Side-chain replacements in a nanobody against L-dopachrome isomerase

The target is L-dopachrome isomerase from Cucujiformia.

Target sequence: MPYFCLETNVPDEKIPADLPAKLCEVMAESSAKPLDVCCASVTGGVKMSWGGNNEPAALATFVGLAAIGVIGVEENKKHTKAFTDYLTKSIGIRADRIYITFIDAKTSGLGSKGTTYHEIYGF

Starting nanobody, the first parent: QVQLQESGGGLVQPGGSLRLSCAASGFTISDALVSWVRQAPGEGREWVSSISPGSGETFYAKSVKGRFTIARDNVKNTLYLLMDSLKSDDTAVYYCAKIDFARGEFEKSWGQGTQVTVSS

Backbone model:
Amino acid sequence: MPYFCLETNVPDEKIPADLPAKLCEVMAESSAKPLDVCCASVTGGVKMSWGGNNEPAALATFVGLAAIGVIGVEENKKHTKAFTDYLTKSIGIRADRIYITFIDAKTSGLGSKGTTYHEIYGF
Amino acid sequence: QVQLQESGGGLVQPGGSLRLSCAASGFTISDALVSWVRQAPGEGREWVSSISPGSGETFYAKSVKGRFTIARDNVKNTLYLLMDSLKSDDTAVYYCAKIDFARGEFEKSWGQGTQVTVSS
Repeated sequence: MPYFCLETNVPDEKIPADLPAKLCEVMAESSAKPLDVCCASVTGGVKMSWGGNNEPAALATFVGLAAIGVIGVEENKKHTKAFTDYLTKSIGIRADRIYITFIDAKTSGLGSKGTTYHEIYGF
Repeated sequence: QVQLQESGGGLVQPGGSLRLSCAASGFTISDALVSWVRQAPGEGREWVSSISPGSGETFYAKSVKGRFTIARDNVKNTLYLLMDSLKSDDTAVYYCAKIDFARGEFEKSWGQGTQVTVSS
């Protein structure tokens, strides 16, 4: 279930078309989840300033469930390294110009397959 | 193949205690979200307690919090439910379940259940 949303000022034409697919592979490995439950979106060409300049930068959100071992102190360290390394390699964003927000979606706060995880898990 | 086998149920007086066991095979118990669920006669299934993979954070239904304790033994690959201060409302068939996102679908595997009866 983890998903990742990326916003960046890197122009769309410089973003590989397969970046969302590759981010799902990174996510699946760092969270130990099957690839087909991972989702990623990428928005390029965003008007963005970091430290008063327009050099490449990114703002990202990683959403998961602590209840299934995806979100946590050690888990988020692993995710941060994996995503930062890949974004630096693939679209040239320096590690110190990336923010990743981690959200533990509660089971009642996440819906899929027409229901909530609270209904599926019972908590 | 994933298999779950519950045991430890029985007849007990109100205020009594029981320990339920769930022997797991076909997967490593610490890699999955594993749960206890109960079903009283003529009712739907009611979630009781869960333990998360890895660090083992525990979760309890309001009706059992403070009375029941979920635990796992990774060496024996076994899930436990320690039930104290039992009430007649706790009478049900208790099932353990493996709940995990695997291979693009939500997987639920259930045991056969063990009967708990609380009556004077």

All structures and binding outcomes here are computed predictions, and none has been tested by experiment.

Problem 1. Determine whether predicted binding rises after Phe106Trp/Lys108Phe.

Solution. No, it stays about flat, and the parent is kept. In the parent's CDR3, Phe106 rests against target Ile120, and Lys108 hydrogen-bonds to that residue's backbone. The mutant sits differently: Trp106 meets target Lys33, Pro34, Ile68 and Tyr121, while Phe108 meets target Tyr121 and Phe123. The new packing may only offset what is lost.

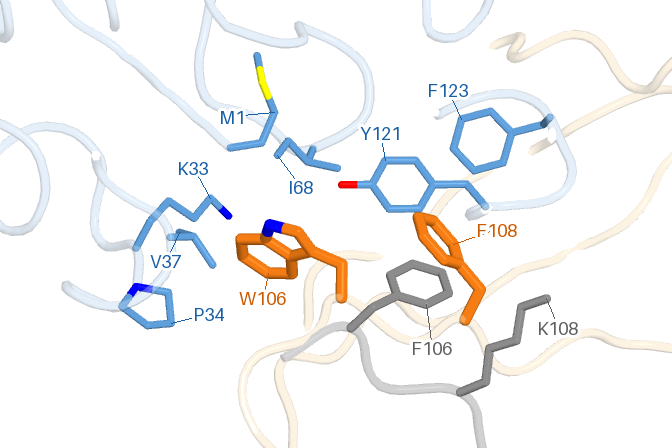
Phe106Trp/Lys108Phe, with old side chains gray, new ones orange and target residues, including Lys33, Tyr121 and Phe123, blue. Each close-up shows one of several predicted models, with close polar atoms joined by dashes; some don't hold up in repeat predictions, and the text doesn't count them.

Problem 2. Is this binder improved by Phe101Met?

Solution. It appears not; predicted binding worsens. The parent's Phe101, in CDR3, lies among target Met1, Ile68, Tyr117 and Tyr121, whereas the mutant cannot be placed reliably. Flexible methionine may fill this largely nonpolar site less well.

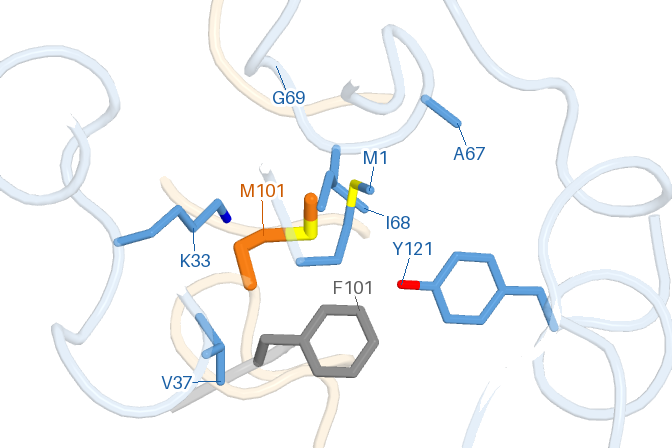
Phe101Met laid onto the parent's pose, near target Met1, Ile68 and Tyr121.

Problem 3. Is it correct to say that the Leu33Ala mutant outperforms the parent?

Solution. No, it is predicted to underperform. Leu33, in the binder's CDR1, touches the rings of target Tyr121 and Phe123. Alanine is probably too short to reach them, though the mutant's position is uncertain.

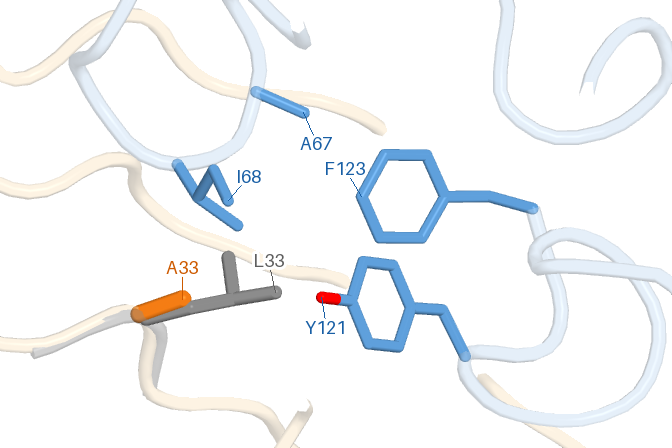
Leu33Ala laid onto the parent's pose, near target Tyr121 and Phe123.

Problem 4. Determine whether predicted binding rises after Leu33Asp/Ser52Ile.

Solution. No, it falls. The parent sets Leu33 against target Tyr121 and Phe123, and CDR2 Ser52 against target Ala67. The mutant yields no dependable complex. Burying a charge beside those rings could be costly, as could crowding the alanine, but the effects cannot be separated.

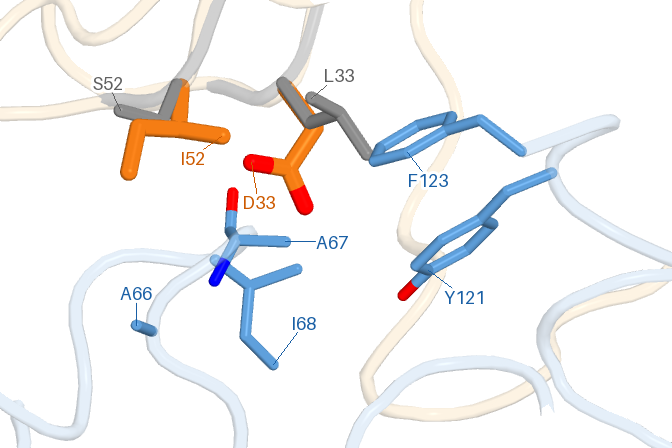
Leu33Asp/Ser52Ile laid onto the parent's pose, near target Ala67, Tyr121 and Phe123.

Problem 5. Is this binder improved by Ser50Ile/Arg103Lys?

Solution. It appears not; modelled binding weakens. In the parent, CDR2 Ser50 contacts target Phe123, and CDR3 Arg103 grazes target Asp36. Lysine keeps the charge, while branched isoleucine may need more room than serine leaves. Without a trustworthy pose, neither replacement can be singled out.

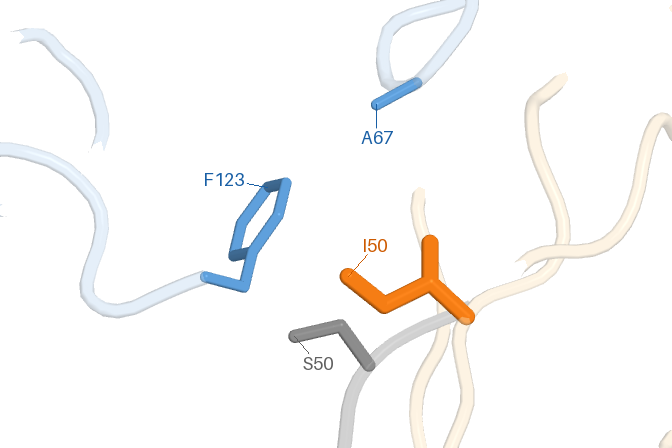
Ser50Ile with target Ala67 and Phe123.

Problem 6. Is it correct to say that the Phe59Leu/Phe101Tyr mutant outperforms the parent?

Solution. No, it is expected to bind less well. The parent's Phe59, in CDR2, spans target Ala67 and Phe123, while its Phe101 meets target Met1, Ile68, Tyr117 and Tyr121. One replacement removes a ring and the other adds a hydroxyl, but the mutant's placement is too uncertain to show which matters.

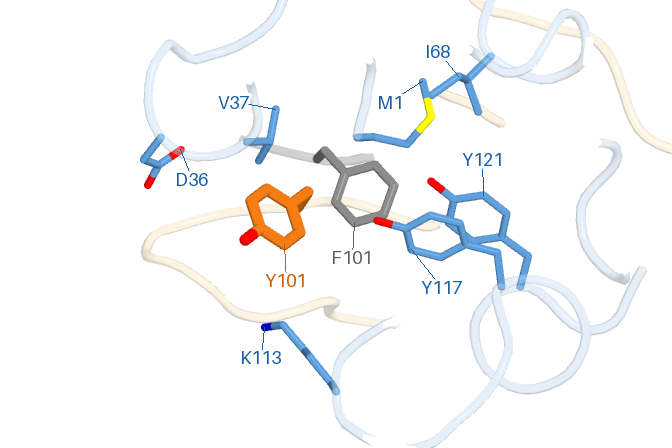
Phe101Tyr with target Val37, Ile68, Tyr117 and Tyr121.

Problem 7. Determine whether predicted binding rises after Ser50Tyr/Ser52Phe.

Solution. No, it falls. Binder Ser50 and Ser52 lie against target Phe123 and Ala67, respectively. With large rings in their place, no convincing pose emerges, suggesting that this face of CDR2 has little spare room.

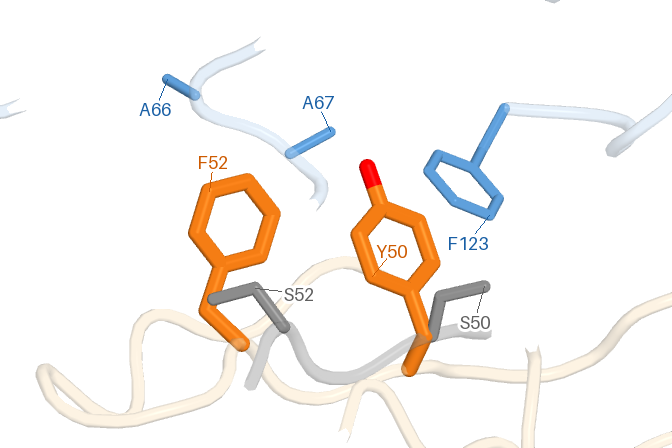
Ser50Tyr/Ser52Phe with target Ala66, Ala67 and Phe123.

Problem 8. Is this binder improved by Phe101Tyr alone?

Solution. It appears so; predicted binding improves, and this mutant becomes the parent. Binder Tyr101 leans on target Val37, where phenylalanine met target Met1, Ile68, Tyr117 and Tyr121. These contacts do not readily explain the gain. The result does implicate Phe59Leu in Problem 6, since that replacement alone distinguishes the two mutants.

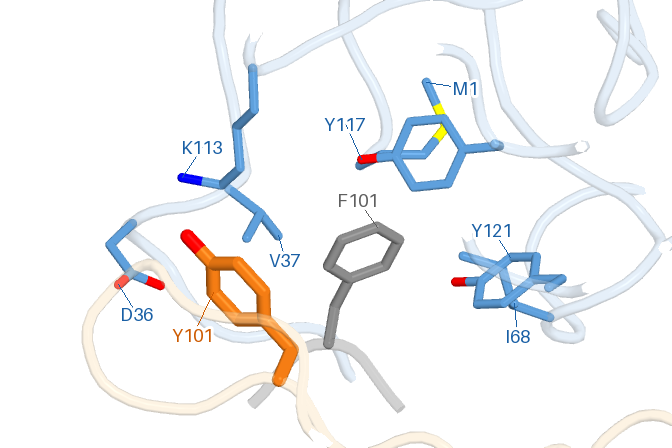
Phe101Tyr with target Met1, Val37, Ile68 and Tyr121.

Problem 9. Is it correct to say that the Leu33Gln mutant outperforms the new parent?

Solution. No, it is predicted to underperform by a wide margin. Binder Leu33 nestles against target Tyr121 and Phe123, but with glutamine the model finds no settled arrangement. A polar amide seems a poor match for this aromatic patch.

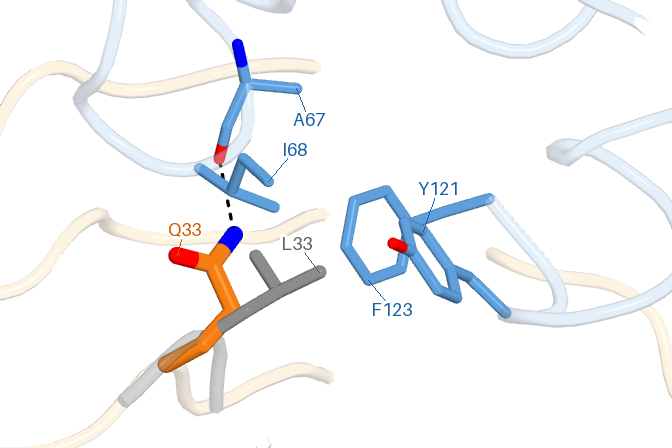
Leu33Gln with target Ile68, Tyr121 and Phe123.

Problem 10. Determine whether predicted binding rises after Tyr101Ile/Lys108Arg.

Solution. Yes, it rises sharply, and this mutant becomes the parent. The pose shifts. Where Tyr101 touched target Val37, Ile101 fits against target Ile68 and Tyr121, and its backbone hydrogen-bonds to target Lys33. Lys108 only brushed target Ile120; Arg108 hydrogen-bonds to the backbone of target Ile120 and Tyr121 and lies against that tyrosine. Arginine's broad guanidinium group is well suited to bridging backbone carbonyls.

Elsewhere, binder Arg103 gains a salt bridge with target Asp36 and packing with target Pro34 and Val37. Binder Trp47 leaves target Gly122, and binder Phe106 leaves target Lys113 and Tyr117. The gains apparently outweigh the losses, though neither replacement can take sole credit.

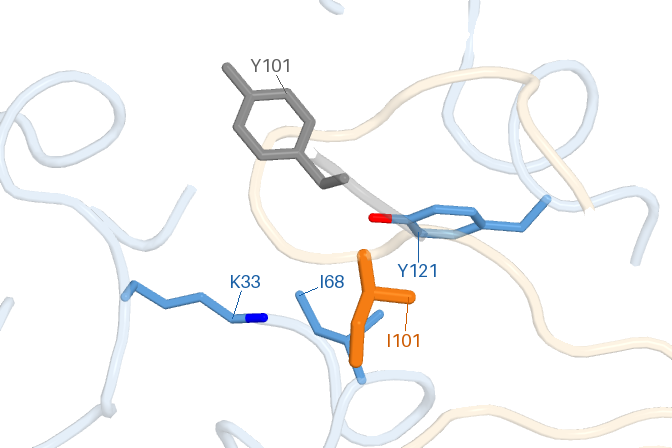
Tyr101Ile, with the earlier binder laid onto the new pose, near target Lys33, Ile68 and Tyr121.

Problem 11. Is this binder improved by Ser55Lys/Phe106Tyr?

Solution. It appears not; predicted binding worsens greatly. In the parent, CDR2 Ser55 just reaches target Glu75, and Phe106 covers target Glu119 and Ile120. Lysine could in principle pair with target Glu75, but the mutant has no reliable pose, so contacts leave the decline unexplained.

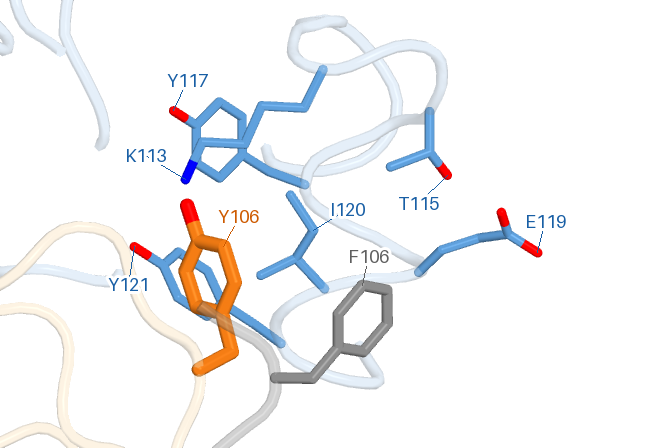
Phe106Tyr laid onto the parent's pose, near target Tyr117, Glu119 and Ile120.

Problem 12. Is it correct to say that the Leu33Trp mutant outperforms the parent?

Solution. No, its computed binding is far poorer. Binder Leu33 now rests on target Phe123, and the mutant cannot be positioned with confidence. Tryptophan is hydrophobic but probably too bulky here.

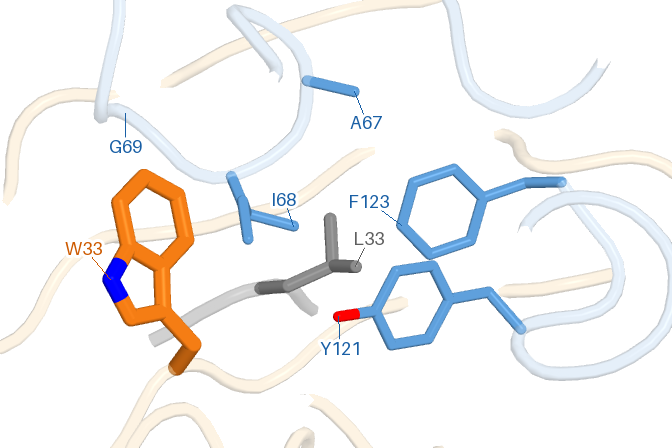
Leu33Trp with target Ile68, Tyr121 and Phe123.

Problem 13. Determine whether predicted binding rises after Ser55Arg/Phe59Leu.

Solution. No, it falls steeply. Binder Arg55 turns serine's glancing contact with target Glu75 into a salt bridge, and Leu59 still meets target Ala67 and Phe123. However, binder Pro53 loses target Gly69, and binder Arg103 loses target Pro34 and Val37. The salt bridge seemingly cannot repay the looser packing. Phe59Leu is again suspect, though it is not isolated here.

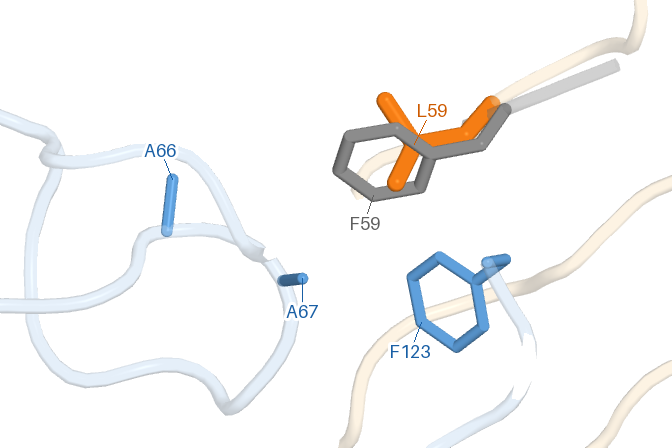
Phe59Leu with target Ala66, Ala67 and Phe123.

Problem 14. Is this binder improved by Ile101Ser/Arg103Leu?

Solution. It appears not; modelled binding is much weaker. Ser101 merely skims target Lys33 and Pro34, giving up isoleucine's backbone hydrogen bond and its packing with target Ile68 and Tyr121. Leu103 makes no lasting contact, whereas arginine paired with target Asp36, touched Pro34 and Val37, and bonded through its own backbone to Lys113.

Binder Phe59, Gly104 and Phe106 also lose target Ala67, Lys113 and Glu119, respectively. New hydrogen bonds from binder Glu105 to target Met1 and Tyr117, and contact between binder Trp47 and target Gly122, apparently fail to compensate.

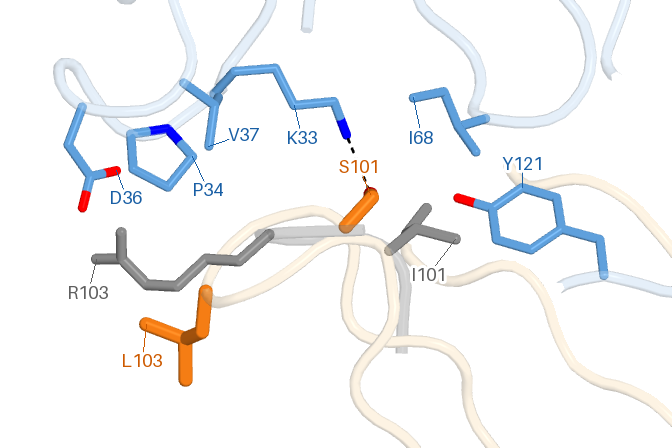
Ile101Ser/Arg103Leu with target Lys33, Asp36, Ile68 and Tyr121.

Problem 15. Is it correct to say that the Leu33Ile/Gly54Asn mutant outperforms the parent?

Solution. No, it is predicted to fall far short. Binder Ile33 keeps target Phe123 and adds Ile68 and Tyr121. In CDR2, Asn54 grazes target Gly69, where glycine had no steady partner. Binder Trp47 and Glu105 gain target Gly122 and Tyr117, respectively, but binder Pro53, Ile101 and Arg103 lose target Gly69, Tyr121 and Val37. Altered branching or the loss of glycine's flexibility may disturb the neighboring fit.

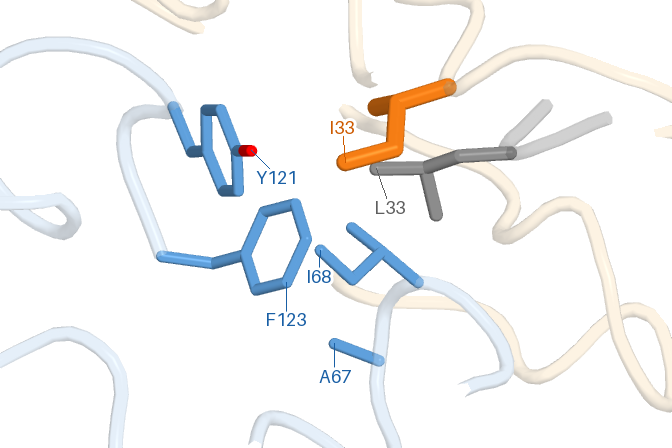
Leu33Ile with target Ile68, Tyr121 and Phe123.

The best design is the mutant from Problem 10. It carries Phe101Ile/Lys108Arg relative to the start and is predicted to bind far better, with a confidently modelled interface.

Final sequence: QVQLQESGGGLVQPGGSLRLSCAASGFTISDALVSWVRQAPGEGREWVSSISPGSGETFYAKSVKGRFTIARDNVKNTLYLLMDSLKSDDTAVYYCAKIDIARGEFERSWGQGTQVTVSS

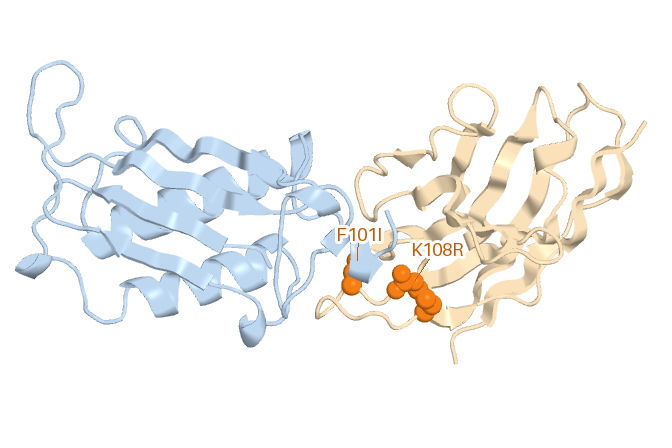
The final complex, with the target pale blue, the binder pale orange and the Phe101Ile/Lys108Arg side chains as orange spheres.

The predictions favor a binder that surrounds target Tyr121 and Phe123 with well-fitted nonpolar groups: Ile99 and Ile101 at the tyrosine, and Leu33, framework Trp47 and aromatic Phe59 at the phenylalanine. Small Ser50 and Ser52, together with Pro53, fit CDR2 against target Phe123 and the Ala67 to Gly69 loop. In CDR3, the favored combination joins Ile101 with Arg108 at the backbone of target Ile120 and Tyr121, Arg103 at target Asp36, and Phe106 against target Glu119 and Ile120.

The predictions disfavor making binder Leu33 smaller, polar or bulkier, and trading Phe59 for leucine. With less certainty, because the replacements come in pairs, they also disfavor enlarging binder Ser50 and Ser52, stripping the contacts of Ile101 and Arg103, or gaining a salt bridge to target Glu75 at the expense of existing packing.